# Side-chain swaps in a nanobody against a Burkholderiales DUF1659 domain-containing protein

Target sequence: MKTHQIEIQKFKAASNTNNGLVMFKVDALVSPKQALDGIEPSSIISLTEANARVLMALLKTQIAEFDAKKPKSRHGRHG

Starting nanobody, numbered sequentially along the chain: QVQLQESGGGLVQAGGSLRLSCAASGRTSGITWMGWFRQAPGKEREFVAAVDLTDGTIYNADSVKGRFTISRDNAKNTVSLQMNSLKPEDTAVYYCAAVARTPSGRGAGVYWGQGTQVTVSS

Predicted complex (target, then binder):
Amino acid sequence: MKTHQIEIQKFKAASNTNNGLVMFKVDALVSPKQALDGIEPSSIISLTEANARVLMALLKTQIAEFDAKKPKSRHGRHG
Amino acid sequence: QVQLQESGGGLVQAGGSLRLSCAASGRTSGITWMGWFRQAPGKEREFVAAVDLTDGTIYNADSVKGRFTISRDNAKNTVSLQMNSLKPEDTAVYYCAAVARTPSGRGAGVYWGQGTQVTVSS
């Protein structure tokens, strides 16, 4: 089995960049820790339901920040 | 920084009710989400209920639907959890959590309270 497991233990914070990335500060267990020579394996990110609820809240906040940067609707206004 | 303080825990007989409160202090203007989690000894932390403070959406775990109600109190940045028809399996430490935007508006933090014990005797 050559799949890396990234088990999220805790979400601590989220941030975003002007280039449109959302980044998360997490505590995680990674298995296996050793990289496979010459192979970039697929990864599985796993989290409990409790952590998924926190992730949803963080994502919603970050997406709202992206949406606030977009131009407003152009219904009858010069935009 | 956001600080969260839970209150209202205690001992109650099965079938009884308790009301938990979570008061947020510090930089509370950026809070977008508040919720309740619980953890019984030997078990992983479990989601209970939450409210999105930006649009009022309420989320409930299936295990507590119809028995627990999350609401905002009259005081801003306070949420309560009304727990009715309590069962021994509801026994746990209950934690309040919040998600708050940073002051710069380019990120969010996750904040946790210290927890309050709820014990339901049969």
């Amino acid at each position: 089995m050559k799949t890396h497991q990234i088990e999220i233990q805790k979400f601590k914070a989220a941030s975003n960049t002007n280039n449109g990335l959302v980044m998360f500060k997490v505590d995680a267990l990674v298995s296996p820790k050793q990289a496979l020579d010459g192979i970039e394996p697929s990864s599985i990110i796993s989290l409990t339901e409790a952590n998924a609820r926190v992730l949803m809240a963080l994502l919603k906040t970050q997406i709202a920040e992206f949406d606030a940067k977009k131009p407003k609707s152009r219904h009858g206004r010069h935009g | 920084q956001v600080q969260l303080q839970e209150s209202g825990g205690g001992l109650v007989q099965a079938g009884g009710s308790l009301r938990l409160s979570c008061a947020a202090s510090g930089r509370t203007s950026g809070i977008t989400w508040m919720g309740w989690f619980r953890q019984a000894p030997g078990k992983e932390r479990e989601f209970v209920a939450a409210v999105d403070l930006t649009d009022g959406t309420i989320y409930n775990a299936d295990s507590v639907k119809g028995r627990f109600t999350i609401s905002r109190d009259n005081a801003k940045n306070t949420v309560s959890l009304q727990m009715n028809s309590l069962k021994p399996e509801d026994t746990a430490v209950y934690y309040c959590a919040a998600v708050a935007r940073t002051p710069s508006g380019r990120g969010a933090g996750v904040y946790w309270g210290q927890g309050t014990q709820v014990t339901v005797s049969s």

All structures and outcomes here are computed predictions, and none comes from an assay.

## Round 1

The first swap puts tyrosine in place of Val110 in CDR3. The valine forms a backbone hydrogen bond with target Lys12 and packs against target Lys12, Val54 and Leu58. The variant scores far below the starting design, which remains the incumbent. No reliable pose emerges, probably because the ring is too large for this site between strand and helix.

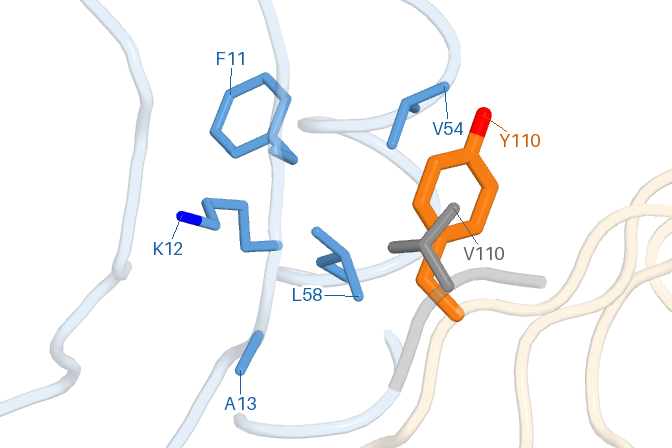
Tyrosine (orange) in place of Val110 (gray), with target Phe11, Lys12, Val54 and Leu58 (blue). Each close-up shows one of several predicted models, with close polar atoms joined by dashes; a bond that most other predictions lack is treated as absent in the text.

## Round 2

Alanine goes in place of CDR3 Val99, which rests against Ala57 and Leu58 of the target helix. The modelled interface deteriorates, and valine stays. Alanine only grazes those residues, suggesting that the two missing methyl groups supply useful hydrophobic packing.

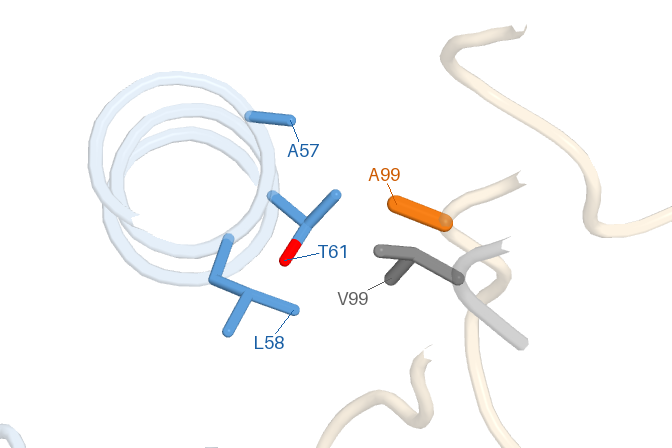
Alanine in place of Val99, with target Ala57, Leu58 and Thr61.

## Round 3

Proline is tried in place of CDR3 Arg106, which lightly brushes target Ser15, Asn16, Asn18 and Glu65. This swap is predicted to improve binding and yields a new incumbent. Proline makes only faint contact with target Asn16 and Glu65, so the contacts do not explain the gain. It may stiffen a loop made flexible by the neighbouring glycines.

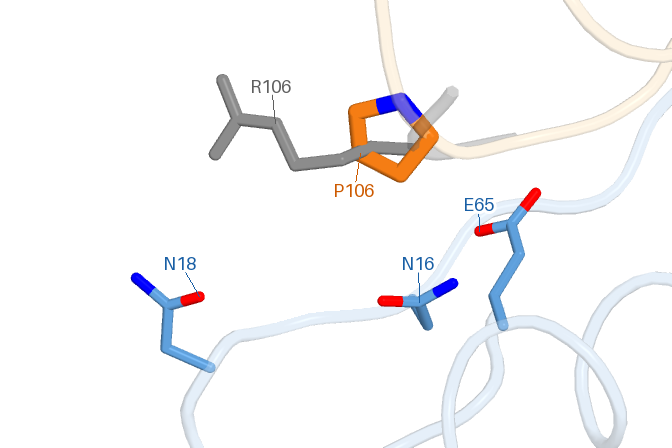
Proline in place of Arg106, with target Asn16, Asn18 and Glu65.

## Round 4

Arginine returns in place of Pro106, which skims target Asn16 and Glu65, with valine in place of Gly107, whose backbone hydrogen-bonds to target Glu65. The pair scores above the incumbent and is carried forward.

Arg106 now pairs backbone to backbone with target Asn16 and hydrogen-bonds to target Asn18, despite lying near the like charge of target Lys69. Binder Gly105 also bonds to Asn16, and binder Thr32 trades packing on target Thr61 for a hydrogen bond. Val107 touches the target only lightly, yet it is the sole difference from the starting design. It plausibly acts by shaping the loop to follow the target strand.

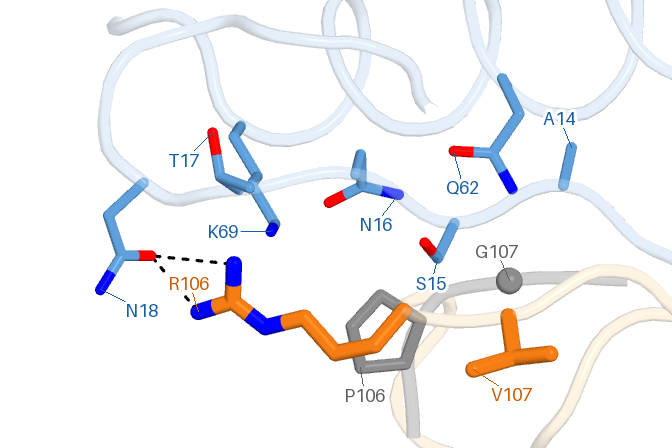
Arginine in place of Pro106 and valine in place of Gly107, with target Ser15, Asn16, Asn18, Gln62 and Lys69.

## Round 5

This round combines leucine in place of CDR1 Thr32 with arginine in place of CDR3 Ala108. The threonine hydrogen-bonds to target Thr61, while the alanine packs on Thr61 and pairs with the backbone of target Ala14. The modelled interface deteriorates sharply, and neither swap is kept.

Leu32 packs on Thr61, and Arg108 retains the alanine's contacts while adding a salt bridge to target Glu65. Binder Arg106 gains a bond to target Gln62, but the backbone bonds from binder Gly105 and Arg106 to target Asn16 disappear, as does the packing of binder Val99 on target Ala57. The added bulk of either swap may displace CDR3.

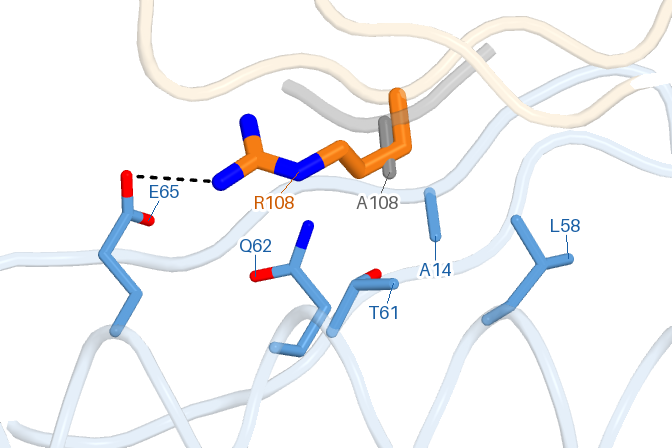
Arginine in place of Ala108, with target Ala14, Thr61 and Glu65.

## Round 6

Threonine in place of Val107 accompanies proline in place of Val110. The former valine grazes the target strand and Gln62; the latter bonds to target Lys12 and packs on Lys12, Val54 and Leu58. The result scores far below the incumbent and is dropped.

Thr107 bonds to target Ala14 and Gln62 and packs on Leu58, while Pro110 rests on target Phe11 and Val54. Proline has no amide hydrogen to offer a strand, and the Lys12 bond is gone, along with the bonds from binder Arg106 to target Asn16 and Asn18. The loop appears to shift, though neither swap is isolated.

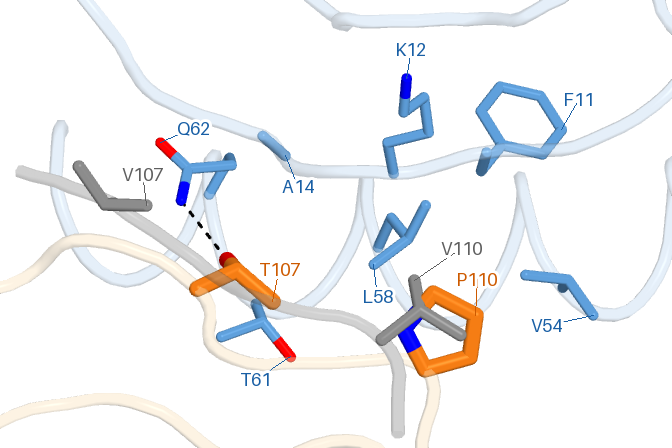
Proline in place of Val110 and threonine in place of Val107, with target Phe11, Lys12, Ala14, Val54, Leu58 and Gln62.

## Round 7

The swaps are arginine in place of CDR2 Tyr59, which packs on target Met56, and glutamine in place of Arg106, which bonds to target Asn16 and Asn18. Together they are predicted to impair binding severely, so the incumbent stands. The complex has no dependable pose. A positive charge may be a poor substitute for a ring against methionine, but the glutamine could also contribute.

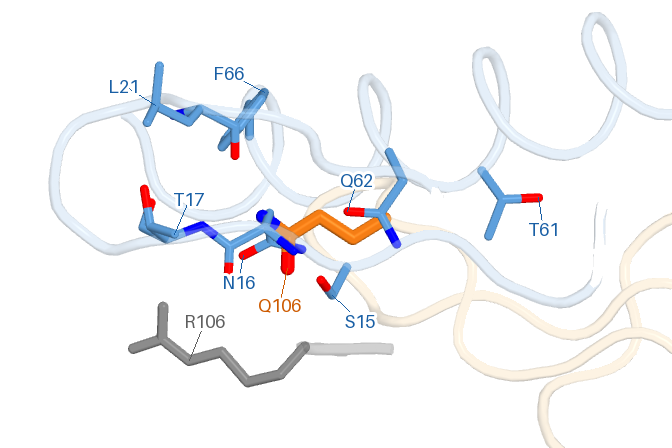
Glutamine in place of Arg106, laid onto the incumbent's pose, with target Ser15, Asn16, Thr17 and Gln62.

## Round 8

Threonine goes in place of Arg106, the partner of target Asn16 and Asn18, and leucine in place of Val110, which meets target Lys12, Val54 and Leu58. The incumbent is retained, as this variant scores far below it.

Thr106 keeps a backbone bond to Asn16 but none to Asn18. Leu110 packs on target Phe11 and Val54 without the Lys12 bond. Binder Gly105 also releases Asn16, and binder Val99 loses its packing on target Ala57. Loosening both ends of the strand pairing may explain the size of the loss.

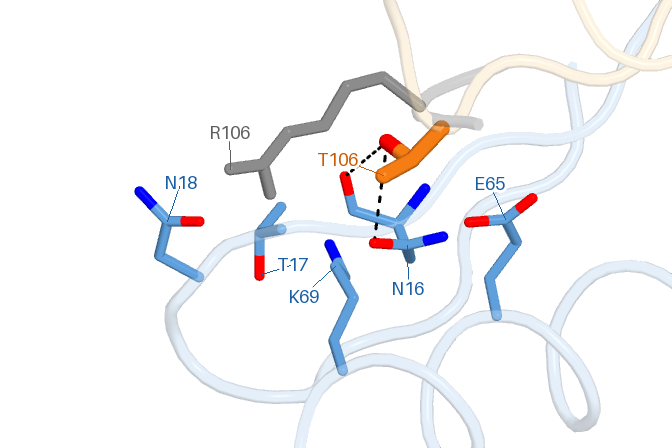
Threonine in place of Arg106, with target Asn16, Asn18, Glu65 and Lys69.

## Round 9

The same residues, with the same target partners, are changed again: lysine in place of Arg106 and methionine in place of Val110. The modelled interface deteriorates, and both are discarded.

Lys106 reproduces the arginine's contacts. Met110 keeps the backbone bond to target Lys12 but packs only on target Val54, and binder Val99 again slips off target Ala57. This points to methionine as the likelier cause, without proving it.

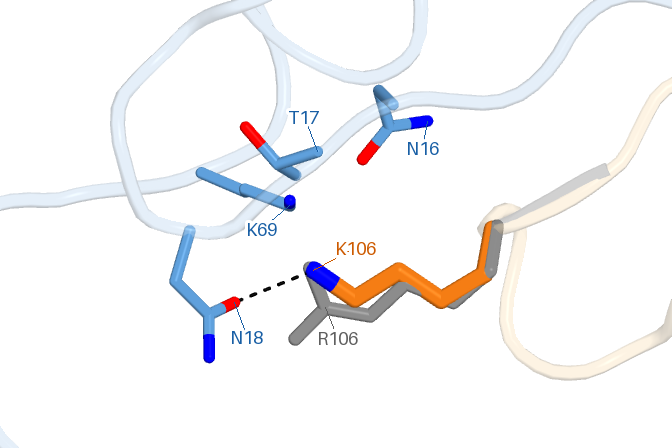
Lysine in place of Arg106, with target Asn16, Asn18 and Lys69.

## Round 10

In CDR2, asparagine goes in place of Asp52, which packs and forms a salt bridge with target Lys60, and phenylalanine in place of Tyr59, which lies on target Met56. A large loss of binding is predicted, leaving the incumbent unchanged. No convincing pose is found. Neutralizing a partner of Lys60 is a plausible cause, although the loss of the tyrosine hydroxyl cannot be separated from it.

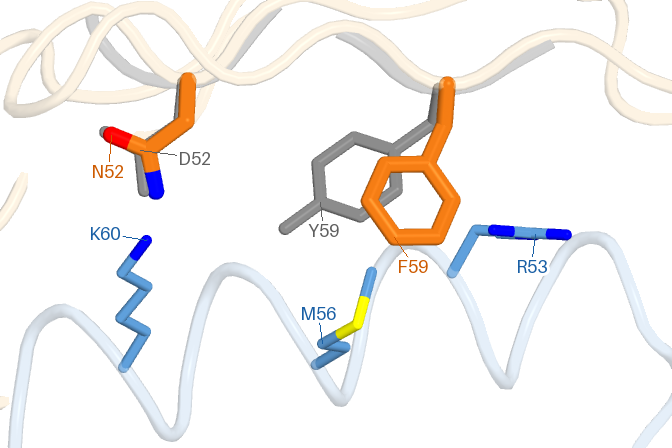
Phenylalanine in place of Tyr59 and asparagine in place of Asp52, laid onto the incumbent's pose, with target Arg53, Met56 and Lys60.

## Round 11

Phenylalanine in place of CDR1 Trp33, which covers target Ala57, is paired with leucine in place of Ala108, which contacts target Ala14 and Thr61. The variant scores far below the incumbent and is set aside. Its pose is uncertain, so no new contacts can be assigned. The smaller ring may leave a gap, or leucine may crowd the space between strand and helix.

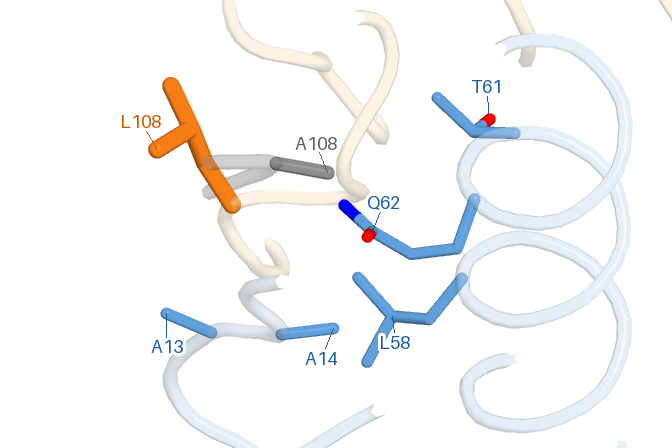
Leucine in place of Ala108, laid onto the incumbent's pose, with target Ala14, Leu58, Thr61 and Gln62.

## Round 12

Proline is tried in place of Arg106 once more, now beside Val107 and with the arginine bonded to target Asn16 and Asn18. The swap is predicted to impair binding, and arginine stays.

Pro106 packs on Asn16 and makes a backbone bond to target Gln62, but the arginine's bonds vanish. Binder Gly105 loses its bond to Asn16, and binder Ala108 its packing on target Thr61. The contrast with round 3 suggests that proline helps when it replaces a loosely engaged arginine, but costs too much once that arginine is hydrogen-bonded.

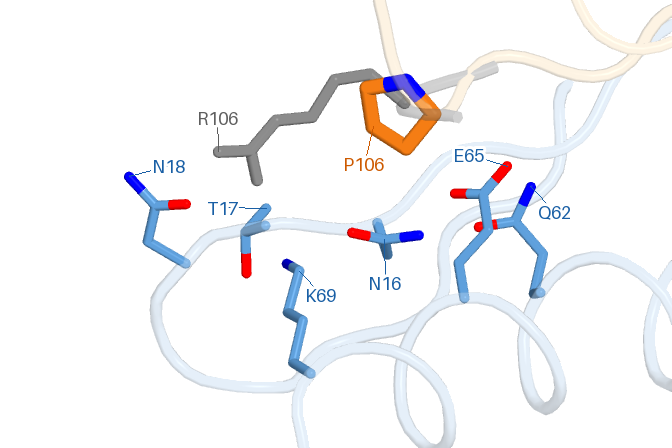
Proline in place of Arg106, with target Asn16, Asn18, Gln62 and Lys69.

## Round 13

Valine goes in place of Thr32, which hydrogen-bonds to target Thr61, and phenylalanine in place of CDR3 Gly109, which skims target Lys12 and Ala13. The modelled interface improves, making this the new incumbent.

Val32 has little contact with Thr61, whereas Phe109 packs on Ala13. Binder Val107 now packs on target Ser15, and binder Arg106 gains a backbone bond to target Gln62. The Gly105 bond and the Arg106 backbone pairing with target Asn16 are lost. Covering the small Ala13 with a ring may account for the gain, but neither swap is tested alone.

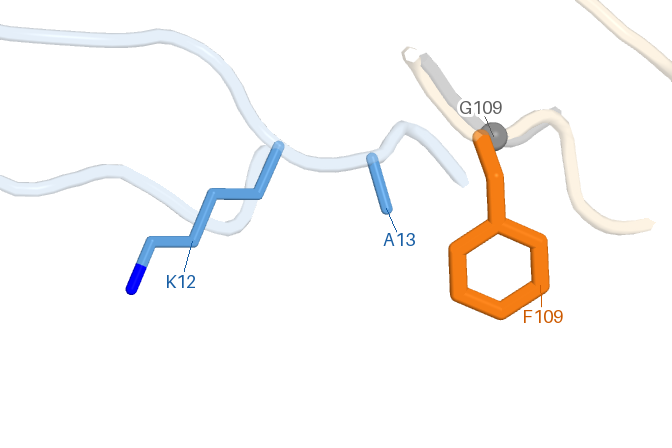
Phenylalanine in place of Gly109, with target Lys12 and Ala13.

## Round 14

The single swap is leucine in place of Val110, which still bonds to target Lys12 and packs on Lys12, Val54 and Leu58. It scores below the incumbent and is not adopted. Leu110 keeps the backbone bond but packs only on Val54, and binder Val99 loses target Ala57. The site seems to suit valine's short, branched shape better than a longer hydrophobic chain.

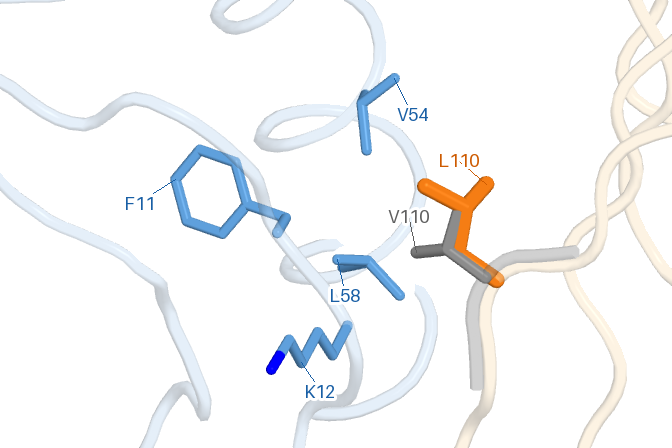
Leucine in place of Val110, with target Phe11, Lys12, Val54 and Leu58.

## Round 15

Glycine in place of Tyr59, which packs on target Met56, comes with tyrosine in place of CDR3 Gly105, which brushes target Glu65. Predicted binding is greatly impaired, and the incumbent holds.

Gly59 makes no persistent contact, Tyr105 merely brushes Glu65, and binder Arg106 loses a bond to the backbone of target Asn16. Uncovering Met56 is a likely cost, though the tyrosine may also disturb the loop.

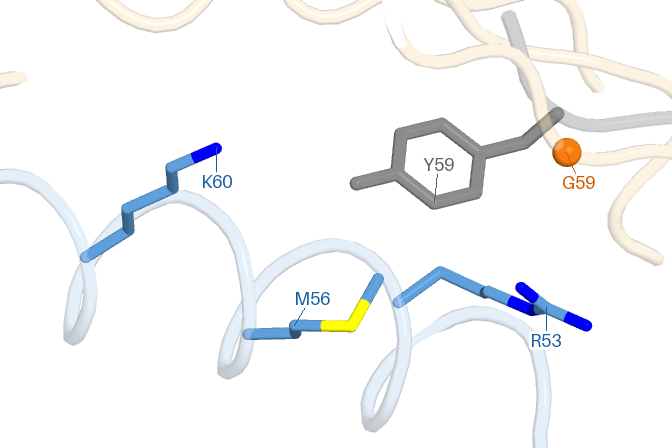
Glycine in place of Tyr59, with target Arg53, Met56 and Lys60.

## Round 16

Lysine goes in place of Ala108 and methionine in place of Val110. The outgoing residues pair with the backbone of target Ala14 and Lys12, respectively, and both pack against the target helix. The modelled interface deteriorates heavily, so neither swap survives. No trustworthy pose is obtained. Two long side chains may overfill the space beside the helix and prevent strand pairing.

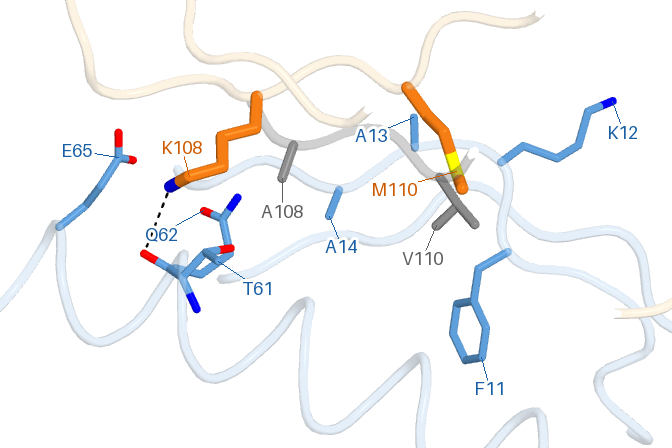
Lysine in place of Ala108 and methionine in place of Val110, laid onto the incumbent's pose, with target Lys12, Ala14, Thr61 and Glu65.

## Round 17

Isoleucine in place of Phe109, which packs on target Ala13, joins leucine in place of Val110, which contacts target Lys12, Val54 and Leu58. The pair scores below the incumbent and is not kept.

Ile109 only grazes Lys12 and Ala13. Leu110 repeats the pattern of round 14, keeping its backbone bond and Val54 packing while binder Val99 loses target Ala57. Since leucine alone already lowers the outcome, the isoleucine's share is unclear.

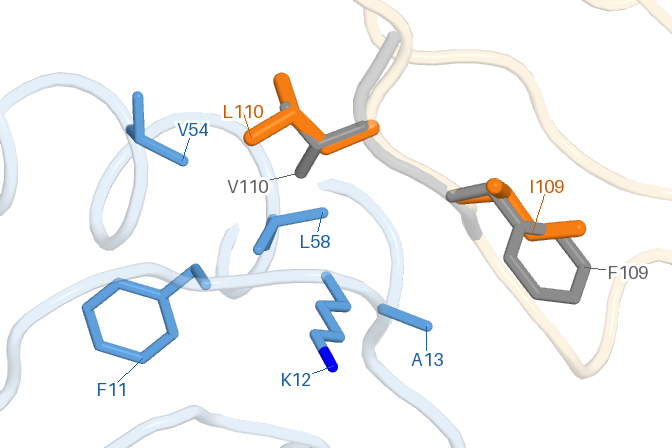
Leucine in place of Val110 and isoleucine in place of Phe109, with target Lys12, Ala13, Val54 and Leu58.

## Final design and what the target favors

The best design is the incumbent from round 13, carrying Val32, Val107 and Phe109. It scores far above the starting nanobody, and its interface is predicted with confidence.

Final sequence: QVQLQESGGGLVQAGGSLRLSCAASGRTSGIVWMGWFRQAPGKEREFVAAVDLTDGTIYNADSVKGRFTISRDNAKNTVSLQMNSLKPEDTAVYYCAAVARTPSGRVAFVYWGQGTQVTVSS

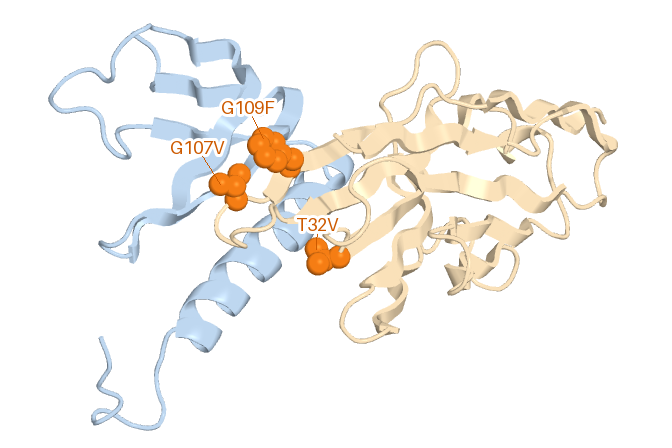
The final complex, with the target pale blue, the binder pale orange and side chains that differ from the start as orange spheres.

The predictions favor a CDR3 that runs along the target strand, with binder Ala108 and Val110 bonded to the backbone of target Ala14 and Lys12. Both positions appear to need compact side chains. Every replacement of Val110 fares worse, as does every enlargement of Ala108, although the latter always comes with another swap. Binder Val99 is preferred to alanine against target Ala57 and Leu58. Valine is favored over glycine at binder position 107, and beside it arginine at 106 reaches target Asn16 and Asn18. Position 109 accommodates an aromatic ring over target Ala13, with any credit shared with Val32.

Along the target helix, the model retains binder aromatics: Trp33 on Ala57, Tyr59 on Met56, and framework Phe37 and Phe47 around Ala50, Arg53 and Val54. Binder Asp52 and Asp55 pair with target Lys60, and binder Arg101 with target Glu65. Of these, only Trp33, Asp52 and Tyr59 are varied, always in paired swaps and always with large predicted losses.

The predictions argue against added bulk at binder positions 108 and 110, against stripping the rings or charges that face the helix, and against gaining a salt bridge at the expense of the strand pairing.